# Side-chain replacements in a minibinder against NusG

The target was NusG, a bacterial transcription termination and antitermination protein.

Target sequence: MSKAQWYVAHTYSGYENKVKLNIEKNIENRGLQDQILEVRVPMQSVIELKNGVEKLADKKLFPGYVLVHMVMNDETWYVVRNTRGVTGFVGPGSKAVPLTPGEIENLGFGSVSSDSKQERLLIDFSPGDSVTVIGGAWKGTAGIITEINDAKKTVAINVDMFGRSTKVELGFSEIRRI

Starting minibinder, 76 residues: SEEEARRALLQFLRLLFPLVDEFDELRRRGASAEEFQRLFKKYEKIFQNFGKKHGFDDSLIKQVFRNFREHWKKLQ

Predicted complex (target, then binder):
Amino acid sequence: MSKAQWYVAHTYSGYENKVKLNIEKNIENRGLQDQILEVRVPMQSVIELKNGVEKLADKKLFPGYVLVHMVMNDETWYVVRNTRGVTGFVGPGSKAVPLTPGEIENLGFGSVSSDSKQERLLIDFSPGDSVTVIGGAWKGTAGIITEINDAKKTVAINVDMFGRSTKVELGFSEIRRI
Amino acid sequence: SEEEARRALLQFLRLLFPLVDEFDELRRRGASAEEFQRLFKKYEKIFQNFGKKHGFDDSLIKQVFRNFREHWKKLQ
């Protein structure tokens, strides 16, 4: 059995979510859950400044595109290609071109919720990174990331306080890499 | 080859990023319709040249920019 890979399908503008739902309906109707694993509308979570407060906002990354994680064969190709609103697969010669999960991730649009998309944009942080605190009680302080807590959506940094290194836990939105 | 096609698709998708970024900049500052049309014409030429080099159909490129213009009109 061929391995599932990611494919890019082009849609009419404004049809992205409808195409996603229609493909998902066809998966259920045809019993293809083991072959068409996931359909995503590519989104990018960005930090916007509103009235001096940073807010997470989701933006549709590409008008008119959906990503499909699927095993490519005649039936899966047919289901996606013939879904209402799909104009075709994207690739040279209008042929479907597989991408790996790593290639999709490197493009900056992932397969997770908007909170997880925020984490991907902000999780370019690594232990050892130098950061500046941009919000909260520690605003203006510089520090080094020692630990990242994915479950709490926080980082631990060491700041110099009273001549000693003090560990402080901060949210991803409260820091900026230097 | 399959590797060449994957590389071309990745490059195609990466070309969309500066287009979207510049589009969002124009939208945020309330740019004129003329500025948006200049943006679309600039990138349409870039994508057309890319498509010729890498074998992307002209009809796909036209649809990409029809979609951006329709998206822009919906945001008016």

The site on NusG combined a nonpolar surface, including Phe62, Val90, Leu99 and Leu107, with polar residues such as His10, Lys59 and Glu103. The binder met it with helices 1 and 3 and a loop. Each variant carried one replacement in the parent sequence, meaning the best design up to that point. All structures and binding effects were computed, and only experiments could confirm them.

## Tyrosine in place of Leu13

Leu13, in the binder's helix 1, rested against NusG's Leu107. After its replacement by tyrosine, the binder showed a predicted loss in affinity. The ring reached the target's Val8 and Phe109 as well as Leu107, but binder residues Ala5, Leu10 and Phe12 lost contacts, suggesting that its bulk disturbed the seating of the helix.

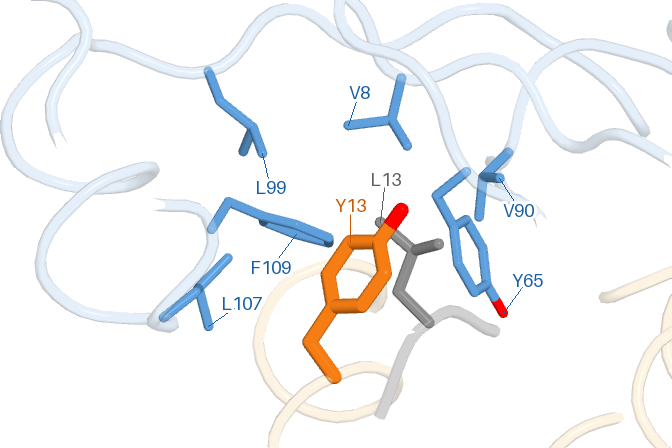
Tyrosine (orange) in place of Leu13 (gray), with NusG residues including Val8, Leu107 and Phe109 in blue. Here and below, any dashes link polar atoms that lie close in one sampled model; some don't hold up in repeat predictions, and the text doesn't count them.

## Isoleucine in place of Arg6

Arg6, in helix 1, touched the target's Val97 and formed a salt bridge with its Glu103. Isoleucine here was predicted to leave the binder holding NusG far less tightly. No reliable binding arrangement emerged, perhaps because the charge pair had helped to position the helix.

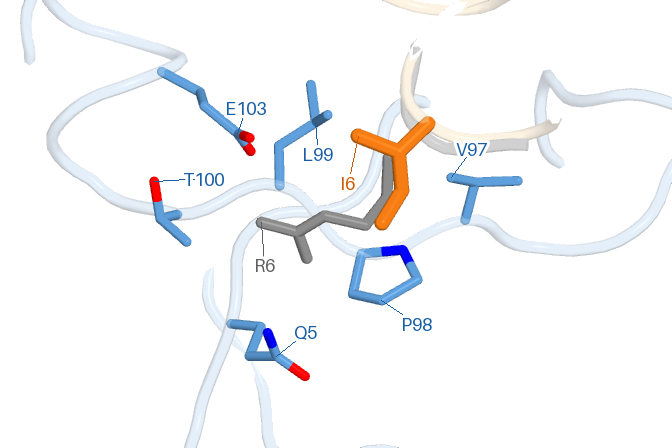
Isoleucine in place of Arg6, overlaid on the parent's pose near NusG's Val97 and Glu103.

## Leucine in place of Arg6

The same arginine, partner of NusG's Glu103, was next replaced by leucine. When this was introduced, the modelled complex was far weaker, and the binder's placement was uncertain. Leucine suits a helix better than isoleucine does, so the missing arginine seemed a likelier cause than poor helix formation.

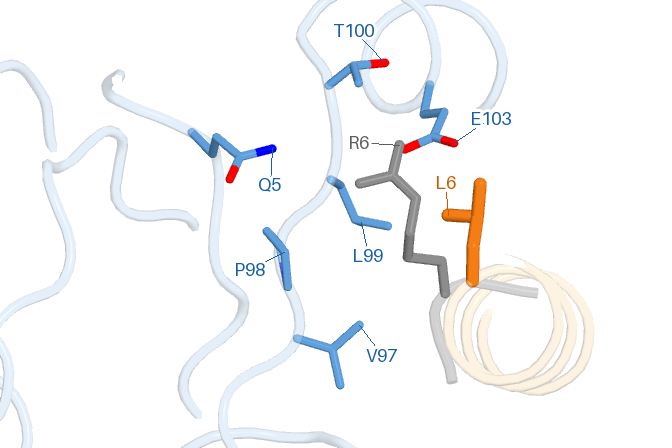
Leucine in place of Arg6, overlaid on the parent's pose near NusG's Leu99 and Glu103.

## Serine in place of Arg6

Serine put a small polar group where Arg6 had reached the target's Val97 and Glu103. The prediction marked it as a heavy loser for binding. Again no dependable pose was found, suggesting that a short hydroxyl side chain could not stand in for a long, charged one.

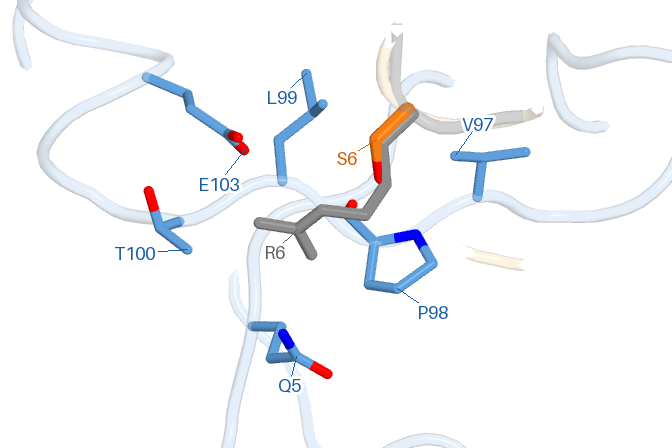
Serine in place of Arg6, overlaid on the parent's pose near NusG's Val97 and Glu103.

## Arginine in place of Asp57

Asp57, in a binder loop, made a hydrogen bond to NusG's Ser94. Arginine was evaluated here, and the resulting binder was predicted to be about as tight as the parent sequence, which was kept. Arginine lay against the target's Gly93 and Ser94, and this packing may have offset the lost bond.

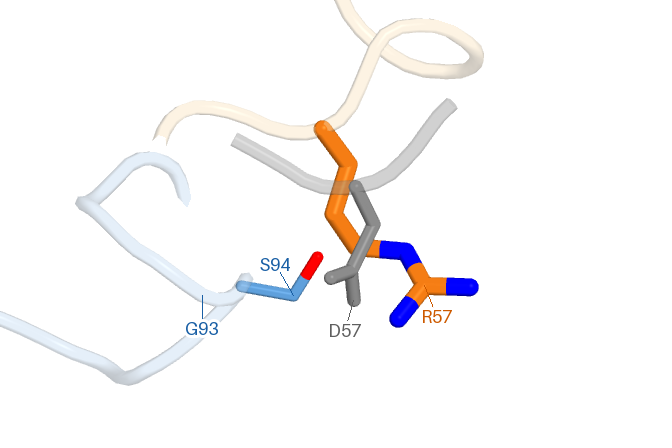
Arginine in place of Asp57, beside NusG's Gly93 and Ser94.

## Aspartate in place of Leu13

Aspartate brought a negative charge to the spot where Leu13 met the target's Leu107. The computed verdict for binding was severe impairment. The binder could not be placed with confidence, probably because burying a carboxylate among nonpolar groups strips it of water without supplying a partner.

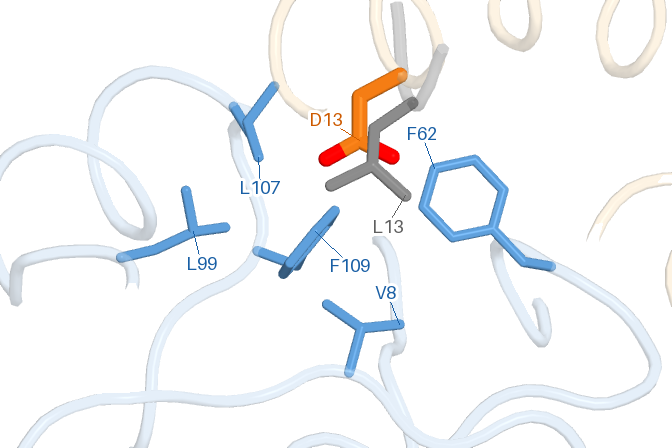
Aspartate in place of Leu13, overlaid on the parent's pose near NusG's Val8, Leu107 and Phe109.

## Tryptophan in place of Phe68

Phe68, in helix 3, lay against NusG's Pro63. After the change to tryptophan, the binder showed a gain in predicted affinity, and this variant became the parent sequence.

Tryptophan kept the proline contact, while binder residues Asp57, Gln63 and Val64 gained contacts with the target's Gly93, Thr87 and His10, respectively. Aromatic faces pair well with proline rings, and the broader indole may also have settled this side of the binder more snugly.

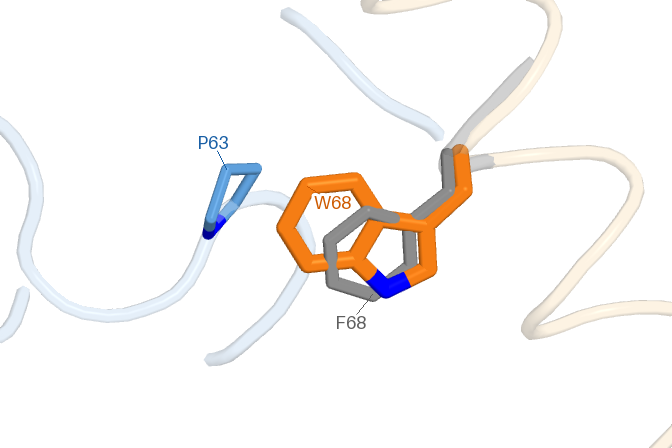
Tryptophan in place of Phe68 beside NusG's Pro63, with the old binder overlaid on the new pose.

## Glutamine in place of Arg6

In the new parent sequence, Arg6 touched the target's Leu99 and still paired with its Glu103. Glutamine was expected to leave the binder attached far less tightly. The model gave no trustworthy pose. Since glutamine is fairly long and can donate hydrogen bonds, the result pointed toward a need for arginine's charge or full reach.

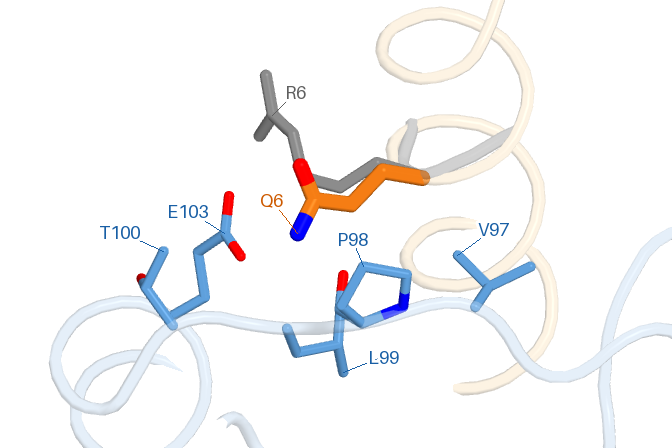
Glutamine in place of Arg6, overlaid on the parent's pose near NusG's Leu99 and Glu103.

## Tyrosine in place of Asn67

Asn67, in helix 3, made hydrogen bonds to NusG's His10 and to the backbone of its Thr11 and Ser13. When tyrosine was introduced, the predicted complex was far weaker. The binder shifted, tyrosine found no stable partner, and binder Asp57 lost its bond to the target's Ser94. The ring was probably too large for a place that suited a compact amide.

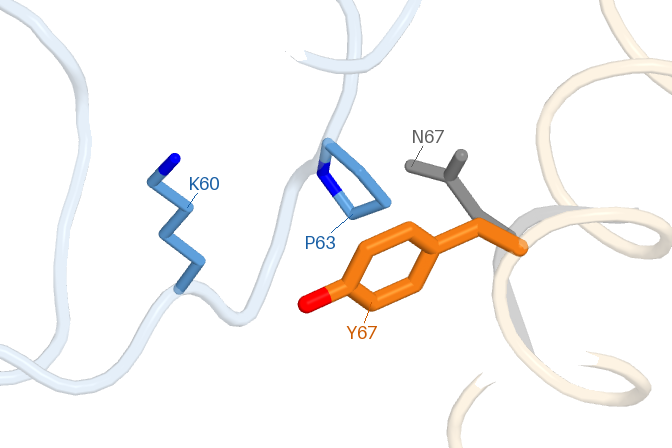
Tyrosine in place of Asn67, with NusG's Lys60 and Pro63 and the old binder overlaid on the new pose.

## Aspartate in place of Asn67

Aspartate offered nearly the shape of Asn67 to the same target stretch, His10 to Ser13. It counted as a loser for predicted binding, though by less than tyrosine. It still touched NusG's Tyr12 and bonded to the Ser13 backbone, but the bonds to His10 and Thr11 were gone. The likely reason was that an amide both donates and accepts hydrogen bonds, whereas a carboxylate only accepts them.

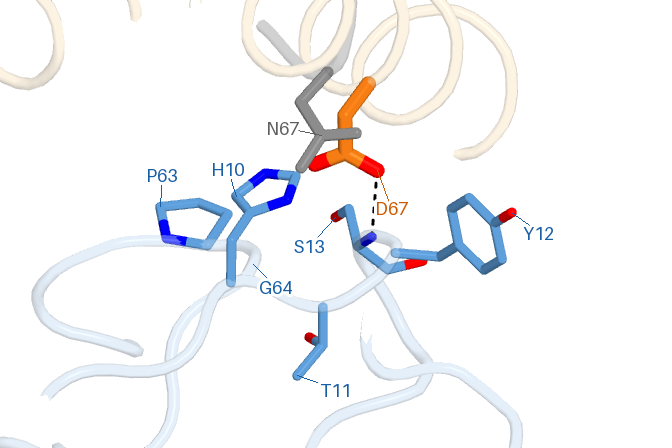
Aspartate in place of Asn67, beside NusG's His10, Thr11, Tyr12 and Ser13.

## Glutamine in place of Arg29

Arg29, in helix 1, had no lasting contact with NusG. With glutamine under evaluation, the modelled binder was about as tight as the parent sequence, which stayed unchanged. Glutamine found no partner either, as expected of a position outside the interface.

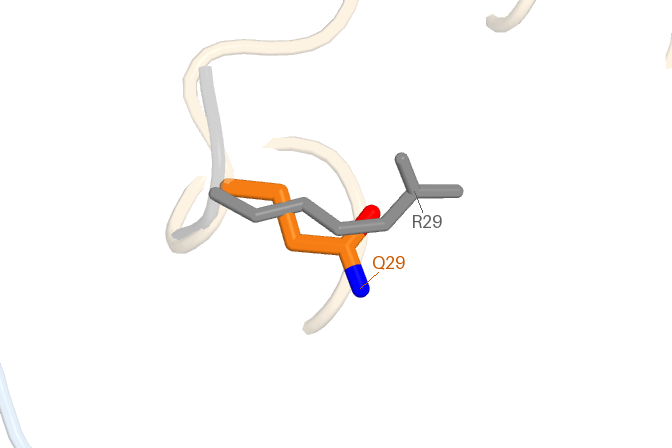
Glutamine in place of Arg29, with the old binder overlaid on the new pose and no target residue near enough to draw.

## Asparagine in place of Asp24

Asp24, in helix 1, formed a salt bridge with the target's Lys59. For asparagine, the predicted verdict was essentially no change, and it was not adopted. The bridge disappeared with nothing to replace it, suggesting that this charge pair contributed little.

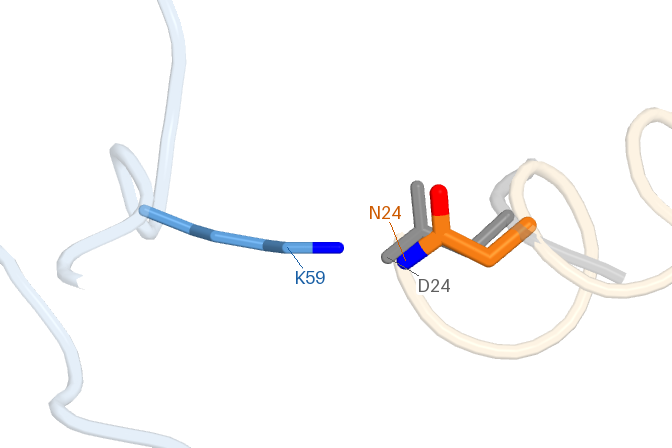
Asparagine in place of Asp24, near NusG's Lys59.

## Glycine in place of Val64

Val64, in helix 3, leaned on NusG's His10. After replacement by glycine, the binder lost predicted affinity relative to the parent sequence. Glycine only grazed the histidine, and binder residues Asn67 and Lys74 also lost contacts. Both the missing side chain and glycine's tendency to loosen helices may have contributed.

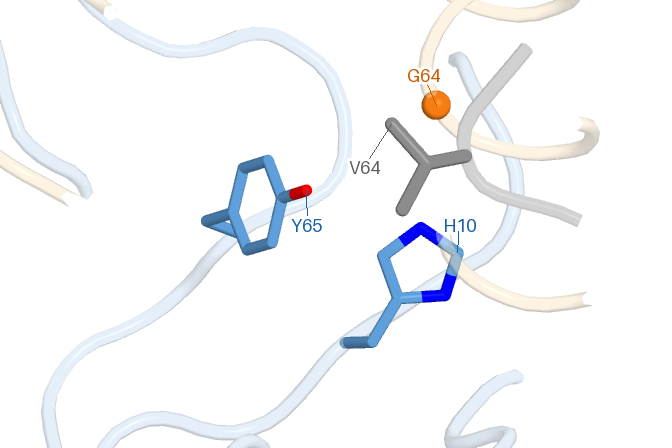
Glycine in place of Val64, near NusG's His10 and Tyr65.

## Glutamate in place of Asp24

Glutamate lengthened the acidic side chain that paired with the target's Lys59. By prediction, it left the binder holding about as tightly, so Asp24 stayed. The salt bridge survived with added packing against the lysine, while binder Asn67 lost its packing against NusG's His10. Neither length nor charge seemed to matter much here.

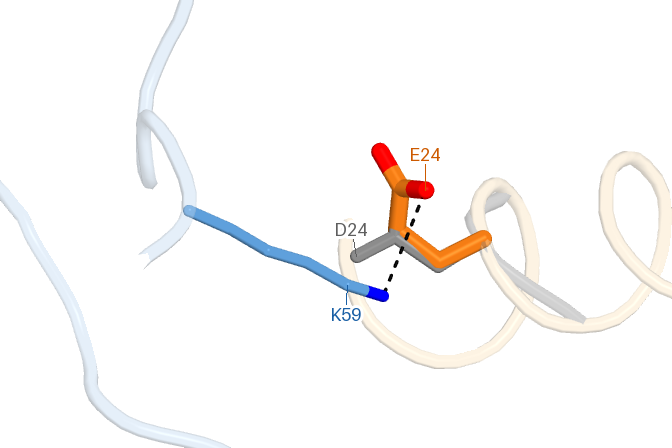
Glutamate in place of Asp24 near NusG's Lys59, with the old binder overlaid on the new pose.

## Isoleucine in place of Arg6, alongside Trp68

Isoleucine again replaced Arg6, now in the Trp68 parent sequence, where the arginine met NusG's Leu99 and Glu103. Once it was introduced, the computed complex was far weaker and had no well-defined arrangement. Trp68 apparently could not compensate for losing the arginine.

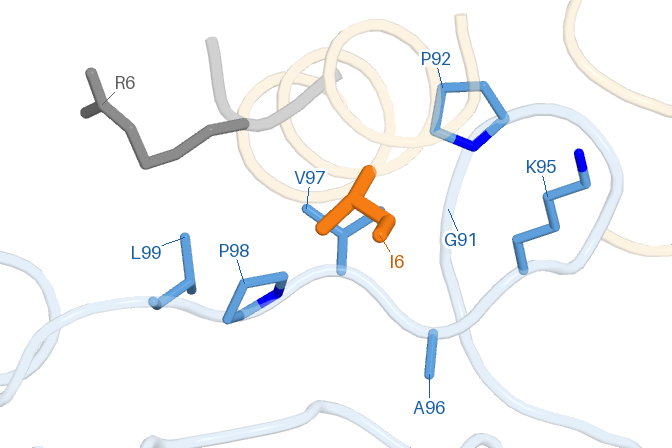
Isoleucine in place of Arg6, overlaid on the parent's pose near NusG's Pro92, Val97 and Leu99.

## Isoleucine in place of Leu13

Binder Leu13 now touched the target's Val8 and Leu107. Its isomer isoleucine was judged neutral for predicted binding and was not carried forward. It kept NusG's Leu107 and traded Val8 for Phe109, plausibly an even exchange for a nonpolar side chain of equal size.

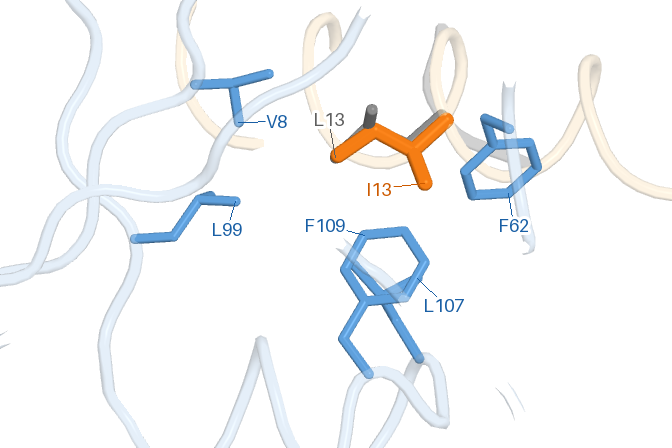
Isoleucine in place of Leu13, among NusG's Val8, Leu107 and Phe109.

## Phenylalanine in place of Leu60

Leu60, in helix 3, sat against the target's His10. Phenylalanine was evaluated here, and the result was a tighter predicted binder, which became the parent sequence. The ring retained that contact and also reached NusG's Val90, probably filling the space between them more completely.

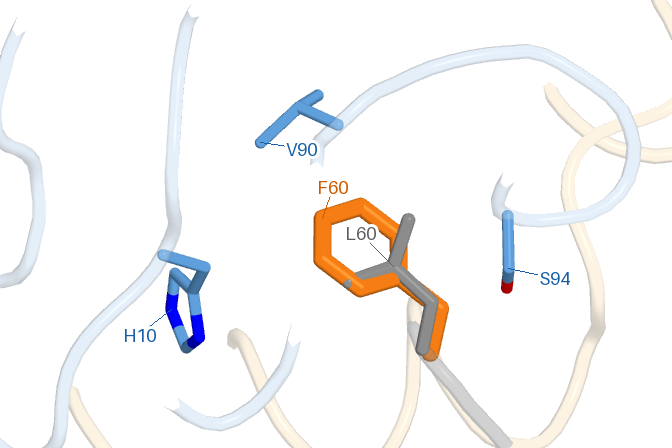
Phenylalanine in place of Leu60, near NusG's His10, Val90 and Ser94.

## Lysine in place of Leu9

Leu9, in helix 1, nestled among NusG's Val90, Val97 and Leu99. With lysine introduced, the verdict for modelled binding was severe impairment, and leucine was retained. Lysine kept those neighbors, touched the target's Val8 and made a hydrogen bond to its Val97 backbone. The cost of burying an unpaired charge probably outweighed these added contacts.

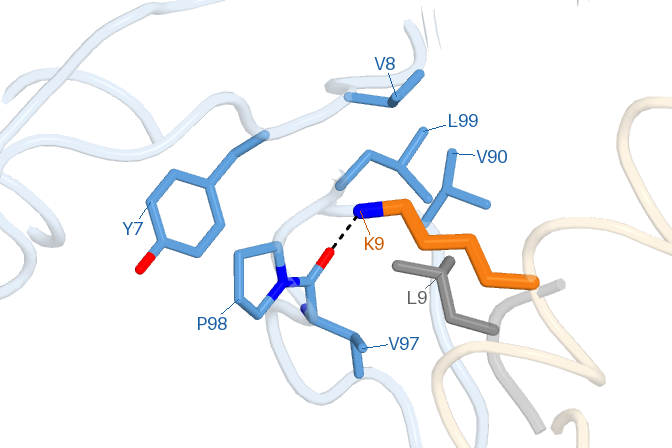
Lysine in place of Leu9, among NusG's Val8, Val90, Val97 and Leu99.

## Tryptophan in place of Phe68 with phenylalanine in place of Leu60

The best design carried these two replacements and was predicted to bind far better than the starting minibinder.

Final sequence: SEEEARRALLQFLRLLFPLVDEFDELRRRGASAEEFQRLFKKYEKIFQNFGKKHGFDDSFIKQVFRNWREHWKKLQ

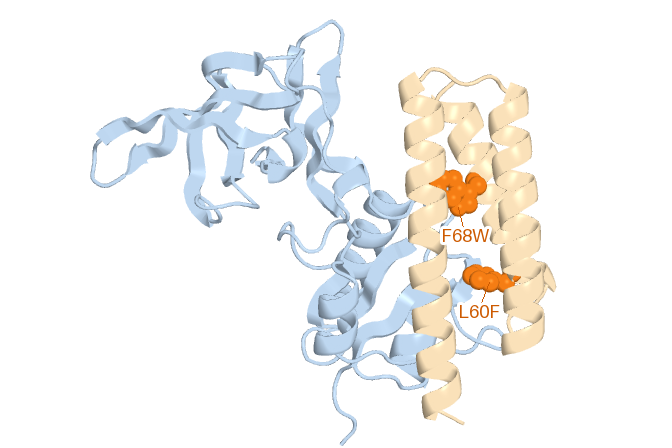
The final complex, with NusG pale blue, the binder pale orange, and its Phe60 and Trp68 side chains as orange spheres.

## What NusG wants from a binder

On helix 1, the predictions favored arginine at position 6, paired with NusG's Glu103, and medium-sized aliphatic side chains on the nonpolar face: leucine at 9, and leucine or isoleucine at 13. Binder residues Leu10, Phe12, Leu16 and Phe17 extended that face but were not varied.

On helix 3, they favored phenylalanine at 60 against the target's His10 and Val90, tryptophan at 68 against its Pro63, and valine over glycine at 64. Asparagine at 67 supplied a compact amide for NusG's His10 and the adjoining backbone. Binder positions 24, 29 and 57 tolerated the replacements tried.

The predictions argued against uncharged residues at position 6, charges at 9 or 13, tyrosine at 13 or 67, aspartate at 67 and glycine at 64. Added contacts appeared to help only where the side chain's size and chemistry suited its surroundings.